Designing a minibinder against a PemK-like protein

The target is a PemK-like protein from Natronococcus, possibly a single domain of it.

Target sequence: MNEPFPRGAVVVSGDLVGSRSKRPFVLISTEAHPFYGEEYTAIPLTTTSRSAAFELTETRFREGGLPRRSYALPWNIATLKHEGVSTHAGTLTQEATETLVEQAIGYLREDPP

Starting minibinder, 74 residues long: MKYIYKLQAFDLRQGNKLLEEGLIEKDGEVNIENEDDWDYLEKEQEKILAANGITINSPSFYHPVFKRERIEVQ

Computed backbone of the complex, before any changes:
């Protein structure tokens, strides 16, 4: 059994069955995920700087890195399979990961009245 | 146009020990959303590891972390 990737890992995987898109994602799920280590909740990365995108500066990586300045899309949530990951391309700092997750939660949770 | 990338592999189980590094060349800048570009990069990382006697084994094997840095455009 492969060791699970840590939360905040930047991994390369396809996001859909049959997709020609192989791309980096940030893993954001915790050990509370019912299929932790087999599946992950993840946010995809792009090189397009867009309003509200989460910039992955060099200081936001605690290890590894990507070949271009990249941005996470906090409103875009995917599920990845562990066996579909082809590369561990880096890991974000704990602080960067938590900030990204808070932004993602902001797109999902309704404001309290 | 040719882009030069430094590819580094790290073993997180040995305190982020650098396992291997090398320079790779690509026509056109890497598109991180393109499967063919990732397939190329991943083939190059396998070559670097193999050339230095580093073998990645079965599914129970720990994956190295790879860093890829653009260092030059020609």
């Amino acid at each position: 059994m492969n060791e699970p990737f840590p939360r905040g890992a930047v991994v390369v995987s396809g996001d859909l069955v049959g997709s020609r898109s192989k791309r980096p994602f940030v893993l954001i799920s915790t050990e509370a995920h019912p299929f932790y280590g087999e599946e992950y909740t993840a946010i995809p990365l792009t090189t397009t700087s867009r309003s509200a995108a989460f910039e992955l500066t060099e200081t936001r990586f605690r290890e590894g890195g990507l070949p271009r300045r990249s941005y996470a899309l906090p409103w875009n949530i995917a599920t990845l399979k562990h066996e579909g990951v082809s590369t561990h391309a880096g890991t974000l700092t704990q602080e960067a990961t938590e900030t990204l997750v808070e932004q993602a939660i902001g797109y999902l949770r309704e404001d309290p009245p | 146009m040719k882009y030069i990338y430094k590819l580094q592999a790290f073993d997180l189980r040995q305190g982020n020990k650098l396992l291997e590094e090398g320079l790779i060349e690509k026509d056109g800048e890497v598109n991180i959303e393109n499967e063919d570009d990732w397939d190329y990069l991943e083939k190059e990382q396998e070559k670097i590891l193999a050339a230095n006697g580093i073998t990645i084994n079965s599914p129970s094997f720990y994956h190295p972390v790879f860093k890829r840095e653009r260092i030059e455009v020609q």

The site on the target combines strand residues, including Arg23, Pro24, Leu45, Thr46 and Ser86 to Gly90, with loop residues such as Lys22 and Glu63 to Arg68. All structures and outcomes here are predictions, and none comes from a binding measurement. Substitutions are always in the binder, and each variant is compared with the baseline, the best design so far.

1. Problem: In the binder's loops, Glu33 forms a salt bridge with target Arg23 and a hydrogen bond with target Thr46, Pro59 grazes target Asn2, and Asn31 has no steady partner. Does binding get worse or better with p.Asn31Gln + p.Glu33Gln + p.Pro59Ala? Solution: Far worse, by prediction. No reliable bound arrangement emerges. Losing the charge that pairs with target Arg23 may contribute, but the substitutions cannot be judged separately.

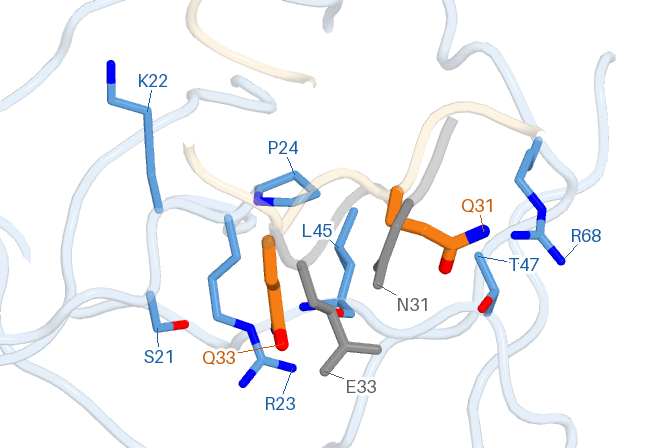
Substitutions p.Glu33Gln + p.Asn31Gln are overlaid on the baseline pose, with old side chains gray, new ones orange, and target residues including Lys22, Arg23 and Pro24 blue. The close-ups each come from a single predicted structure, whose polar contacts are dashed; the text follows the consensus of the predictions, so the two can differ.

2. Problem: Binder Glu33 engages target Arg23 and Thr46. If p.Glu33Asp were the only difference from the baseline, would binding remain the same? Solution: No, it is predicted to fall sharply. The binder can no longer be placed with confidence. Aspartate keeps the charge but is one methylene shorter, which suggests that reach matters here.

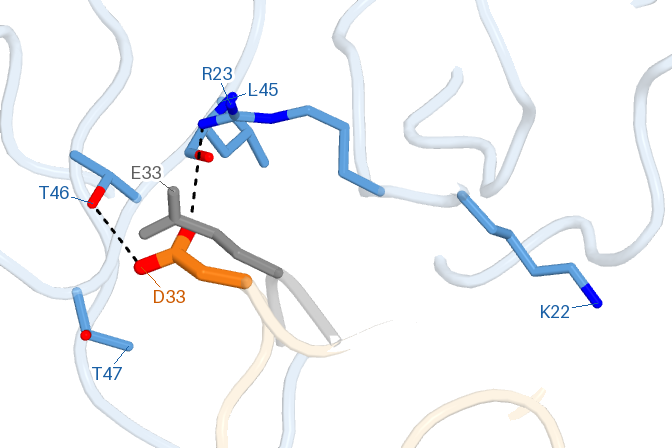
Substitution p.Glu33Asp is shown with target Arg23, Thr46 and their neighbours.

3. Problem: Binder loop residue Tyr62 only brushes target Glu3. Does p.Tyr62Leu hurt binding? Solution: Yes, predicted binding suffers badly, and no convincing complex forms. So faint a contact does not explain the loss, though the ring might support the binder's own loop.

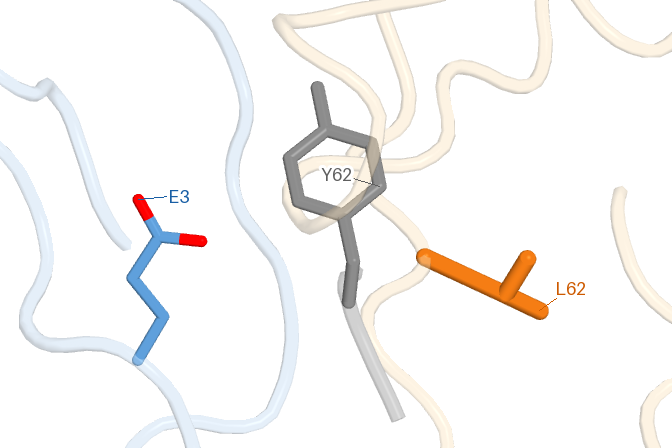
Substitution p.Tyr62Leu is overlaid on the baseline pose beside target Glu3.

4. Problem: Binder Pro59, in the same loop, makes marginal contact with target Asn2. Would you expect p.Pro59Lys to destabilise the complex? Solution: Yes, the modelled complex is greatly destabilised, and its geometry becomes uncertain. Proline restricts the backbone, so replacing it may loosen the loop. That would also fit variant 1, which includes alanine here.

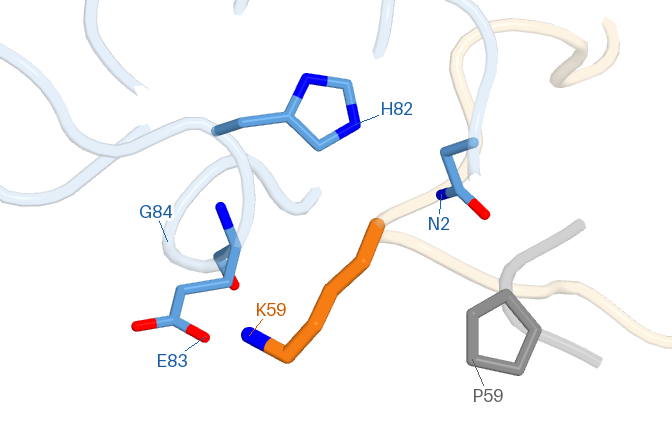
Substitution p.Pro59Lys is superimposed on the baseline pose near target Asn2, His82, Glu83 and Gly84.

5. Problem: Binder loop residue Glu29 pairs with target Arg68, and Ile32 rests against target Pro24, Thr46, Thr47 and Pro67. On the binder's helix, Glu42 forms a salt bridge with target Lys22 and hydrogen bonds with target Ser86 and Thr87. Is binding worse or better with p.Glu29Asp + p.Ile32Val + p.Glu42Asp? Solution: Much worse, as computed, with no dependable placement of the binder. Each side chain keeps its character but shortens, so lost reach is plausible, although none can be singled out.

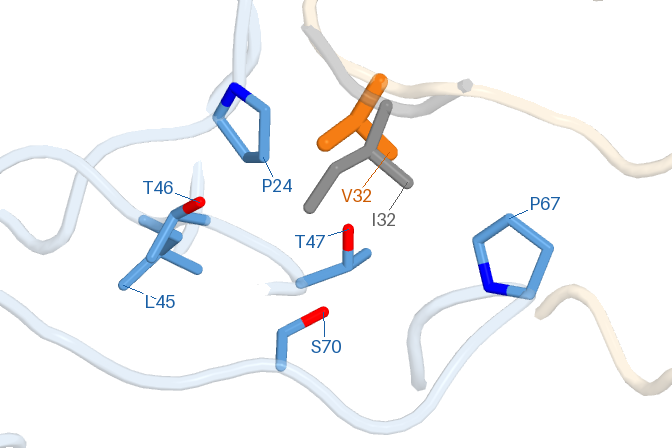
Substitution p.Ile32Val is overlaid on the baseline pose among target Pro24, Leu45, Thr46, Thr47 and Pro67.

6. Problem: Binder loop residue Asn34 skims target Lys22, helix residue Glu42 bonds to target Lys22, Ser86 and Thr87, and strand residue Lys67 lies against target Gly64. If p.Asn34Tyr + p.Glu42Leu + p.Lys67Arg were the only differences, would binding remain the same? Solution: No, a large decrease is predicted. The binder finds no clear position. Leucine cannot make the polar bonds of Glu42, a possible cause, but the other substitutions may also contribute.

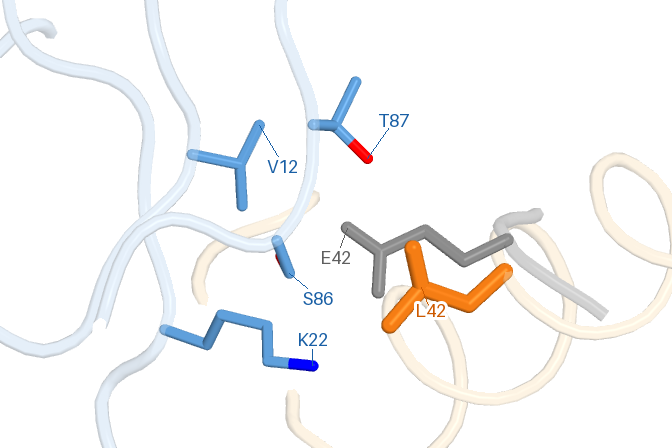
Substitution p.Glu42Leu is laid onto the baseline pose with target Val12, Lys22, Ser86 and Thr87.

7. Problem: Asn16, on the binder's second strand, lightly touches target Glu63. Does p.Asn16Asp hurt binding? Solution: Yes, severely in the prediction, which yields no trustworthy complex. The shape hardly changes, so repulsion between the new negative charge and target Glu63 is a reasonable inference.

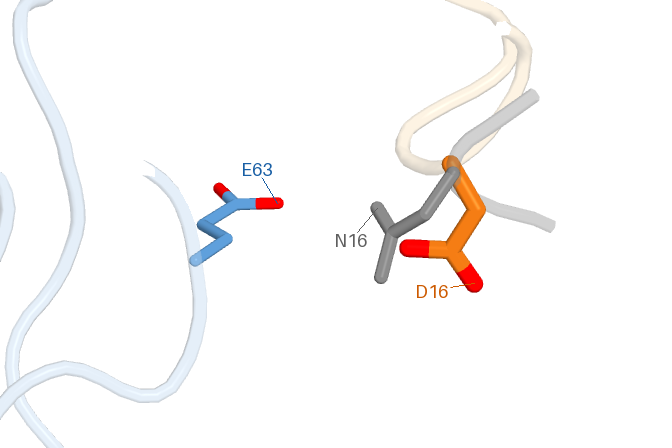
Substitution p.Asn16Asp appears beside target Glu63.

8. Problem: Val65, on the binder's third strand, sits against target His88. Would you expect p.Val65Lys to destabilise the complex? Solution: Yes, strong destabilisation is predicted, leaving the binding mode unresolved. Compact, branched valine suits a strand, whereas a long, charged lysine is probably hard to accommodate against the target.

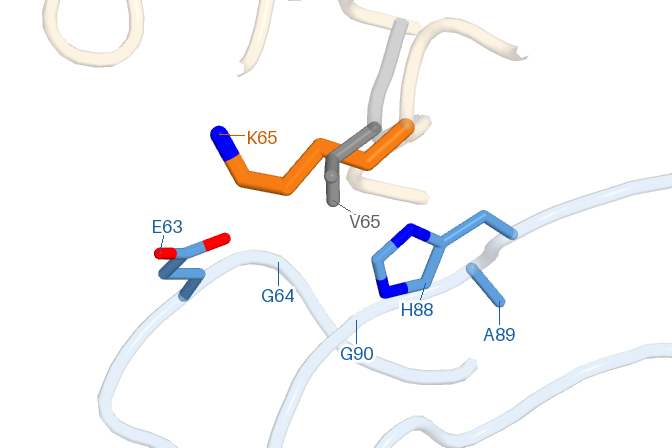
Substitution p.Val65Lys is shown with target Glu63, Gly64, His88, Ala89 and Gly90.

9. Problem: The binder's Arg68, also on the third strand, shares a backbone hydrogen bond with target Gly65 and leans on target Pro67. Does binding get worse or better with p.Arg68Tyr? Solution: Far better, by prediction, and this variant becomes the baseline. Tyr68 keeps those contacts and also meets target Leu66. Binder Val65 gains contact with target Gly90, and binder Phe66 gains a backbone hydrogen bond with target Gly65, while binder Trp38 loses contact with target Lys22. The aromatic ring probably suits the nonpolar leucine and proline better than arginine does, helping to seat the strand.

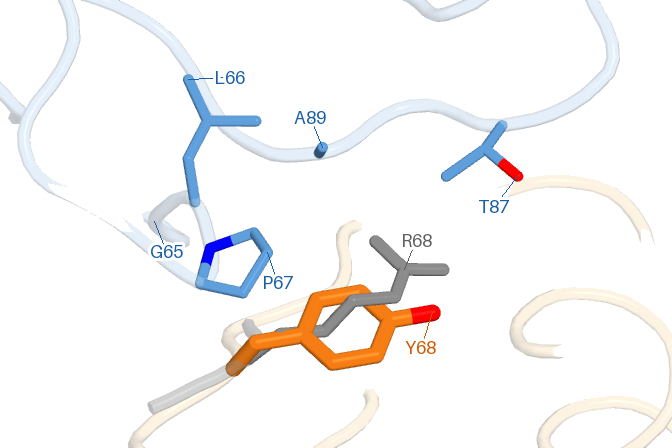
Substitution p.Arg68Tyr is shown with target Gly65, Leu66, Pro67, Thr87 and Ala89.

10. Problem: Binder Pro64, at the start of the third strand, scarcely reaches target His88. If p.Pro64His were the only difference, would binding remain the same? Solution: No, computed binding drops steeply. Histidine likewise only grazes target His88. Binder Val65 gains contact with target Gly64 and Ala89, but binder Phe66 loses its backbone bond to target His88, and binder Tyr5 and His63 part from target Pro67 and Phe5, respectively. Proline may hold the strand in a shape suited to pairing.

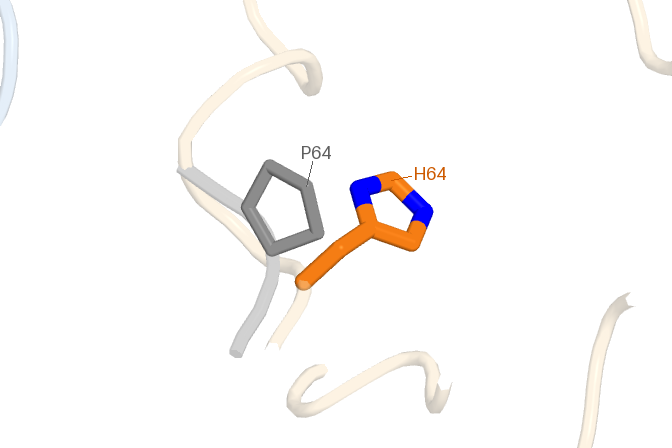
Substitution p.Pro64His is shown with no target residue close enough to draw.

11. Problem: In the binder's strands, Gln8 has no steady target partner, Asn16 now touches and hydrogen-bonds to target Glu63, and Pro64 brushes target His88. Does p.Gln8Glu + p.Asn16Gly + p.Pro64His hurt binding? Solution: Yes, it hurts predicted binding. Glu8 and Gly16 make no lasting target contact, and His64 stays marginal. Binder His63 and Val65 lose their respective contacts with target Phe5 and Gly90. Losing the Asn16 bond and the proline may both matter, but the contacts do not explain why the setback is smaller than with p.Pro64His alone.

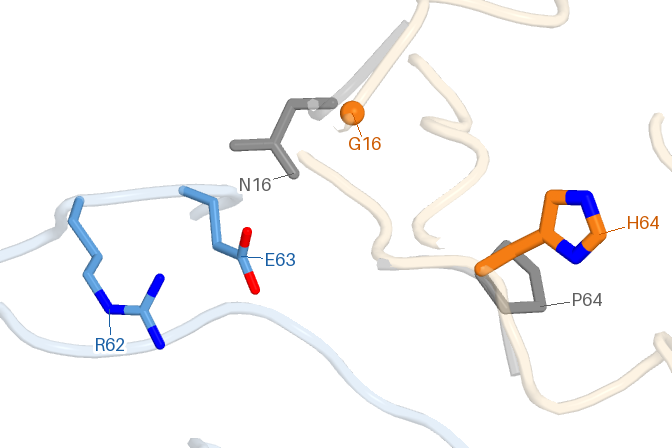
Substitutions p.Asn16Gly + p.Pro64His are shown with target Arg62 and Glu63.

12. Problem: Binder loop residue Val30 touches target Pro67 and makes a backbone hydrogen bond to target Arg68. Binder Ile32 nestles among target Pro24, Leu45, Thr46, Thr47 and Pro67, and binder Tyr68 engages target Gly65 to Pro67. Would you expect p.Val30Phe + p.Ile32Pro + p.Tyr68Phe to destabilise the complex? Solution: Yes, the modelled complex is much less stable. Phe30 preserves the valine's contacts. Pro32 gains target Arg68 but gives up Leu45, Thr46 and Pro67, while Phe68 loses target Leu66. Poorer packing is a likely cause, though the role of the tyrosine hydroxyl is not isolated.

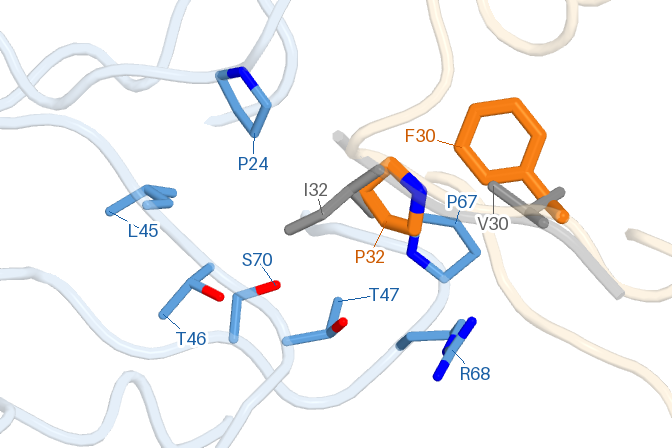
Substitutions p.Ile32Pro + p.Val30Phe appear with target residues including Pro24, Thr47, Pro67 and Arg68.

13. Problem: Binder helix residue Glu35 lies against target Ser21 and Lys22. Is binding worse or better with p.Glu35His? Solution: Most likely neither, since predicted binding is about the same, and the baseline keeps Glu35. His35 retains those contacts and adds target Arg20. Binder Trp38 regains target Lys22, while binder Glu42 stops packing against target Ser86. With no salt bridge to lose, this position may not need its charge.

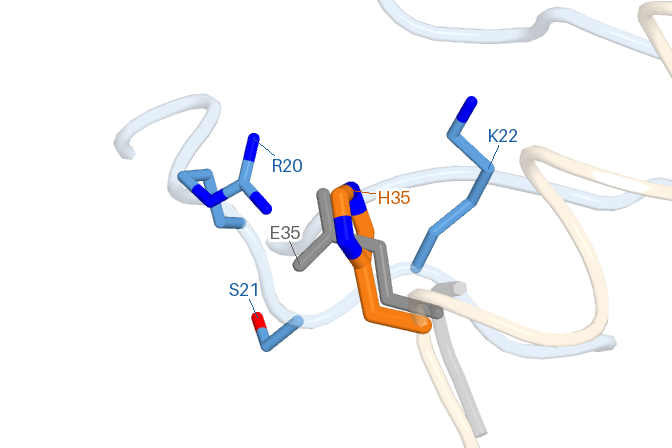
Substitution p.Glu35His is shown beside target Arg20, Ser21 and Lys22.

14. Problem: Leu7 and Gln8 on the binder's first strand and Phe61 in a binder loop all lack steady target contacts. If p.Leu7Phe + p.Gln8Glu + p.Phe61His were the only differences, would binding remain the same? Solution: No, it is predicted to increase, and all three enter the baseline. The new residues make no steady target contacts either. Binder Glu42 loses packing against target Ser86, and binder Gln45 loses its hydrogen bond to target Thr87. The contacts do not explain the gain, which may arise within the binder's fold and cannot be credited to any one substitution.

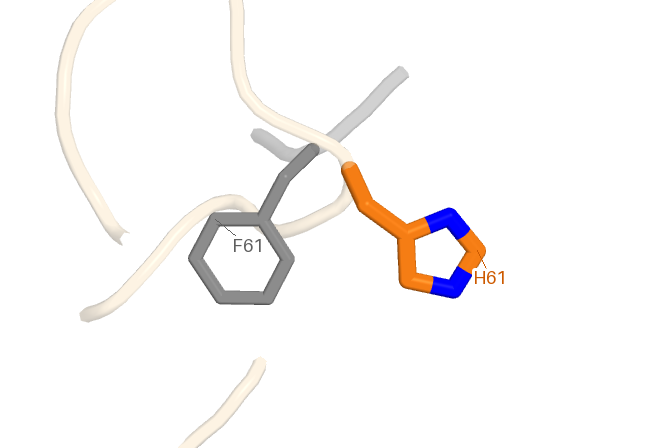
Substitution p.Phe61His is shown with no target residue within drawing range.

15. Problem: Binder Lys67, on the third strand, rests on target Gly64. Does p.Lys67Glu hurt binding? Solution: Yes, the predicted damage is large, and no well-defined complex remains. The reversed charge may be unwelcome near target Glu63, although the lysine shows no salt bridge to it.

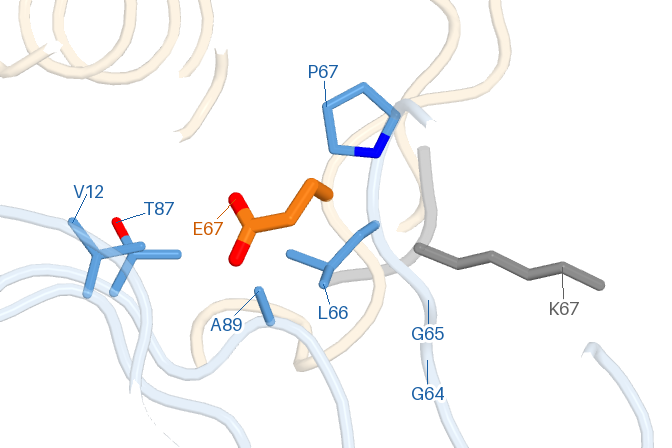
Substitution p.Lys67Glu is overlaid on the baseline pose near target Gly64, Gly65, Leu66 and Pro67.

16. Problem: Tyr5, on the binder's first strand, presses against target Pro67. Would you expect p.Tyr5Gln to destabilise the complex? Solution: Yes, greatly, according to the prediction, and the binder's placement becomes unreliable. Aromatic rings pack well against proline, and flexible, polar glutamine probably cannot supply an equivalent surface.

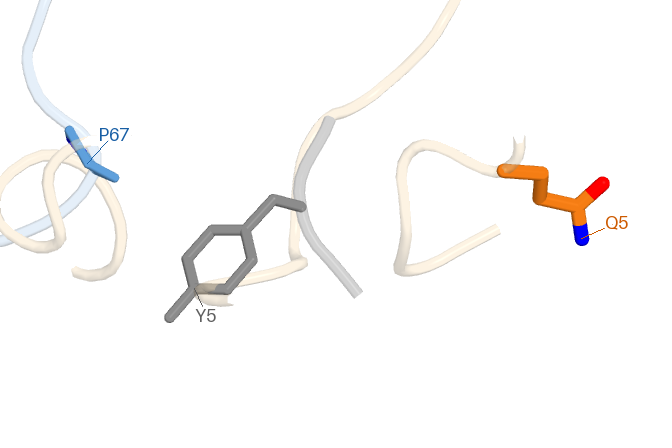
Substitution p.Tyr5Gln is superimposed on the baseline pose beside target Pro67.

17. Problem: Binder loop residue Glu33 lies against target Arg23 and Thr46, making a salt bridge with the former and a hydrogen bond with the latter. Does binding get worse or better with p.Glu33Lys? Solution: Far worse, as modelled. Lys33 keeps only the packing against target Arg23, and binder Glu35 no longer packs against target Ser21. Like charges now meet. Together with the aspartate and glutamine variants, this suggests that the position needs both negative charge and sufficient length.

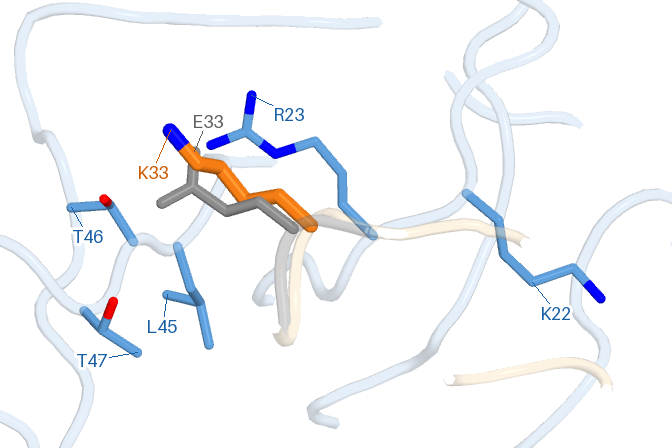
Substitution p.Glu33Lys is shown with target Lys22, Arg23, Leu45, Thr46 and Thr47.

The best design overall is variant 14, which carries p.Leu7Phe + p.Gln8Glu + p.Phe61His + p.Arg68Tyr. It is predicted to bind far better than the starting design, and its interface is modelled with confidence.

Final sequence: MKYIYKFEAFDLRQGNKLLEEGLIEKDGEVNIENEDDWDYLEKEQEKILAANGITINSPSHYHPVFKYERIEVQ

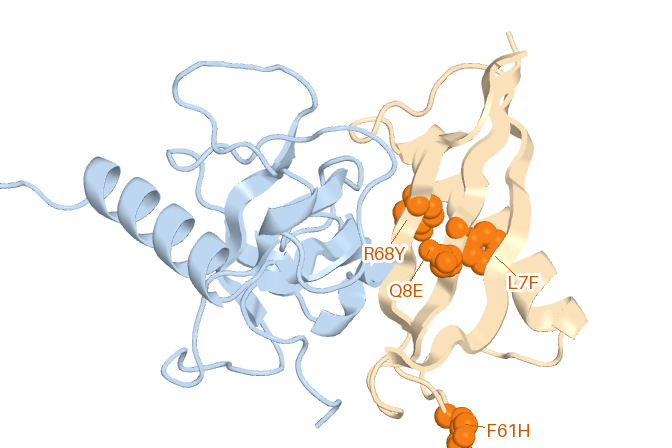
The final complex is shown with the target pale blue, the binder pale orange, and side chains that differ from the start as orange spheres.

The predictions favor a binder whose third strand pairs, backbone to backbone, with target Gly65 and His88 through binder Phe66 and Tyr68. Along that strand they prefer proline at 64, compact valine at 65, lysine at 67 and, as the clearest gain, tyrosine at 68 against target Leu66 and Pro67. An aromatic residue at binder position 5 and isoleucine at 32 extend the nonpolar packing around target Pro67.

Among the binder's polar residues, they favor glutamate at 33 for target Arg23 and Thr46, and neutral asparagine at 16 for target Glu63. Glutamates at 29 and 42 complement target Arg68 and Lys22, although these, like Ile32, are changed only in combinations. Position 35 tolerates histidine. The predictions argue against shortening Glu33 or reversing its charge, placing acids at 16 or 67, putting lysine at 65, and assuming that binder Pro59, Tyr62 and Pro64 are free to change because they hardly touch the target.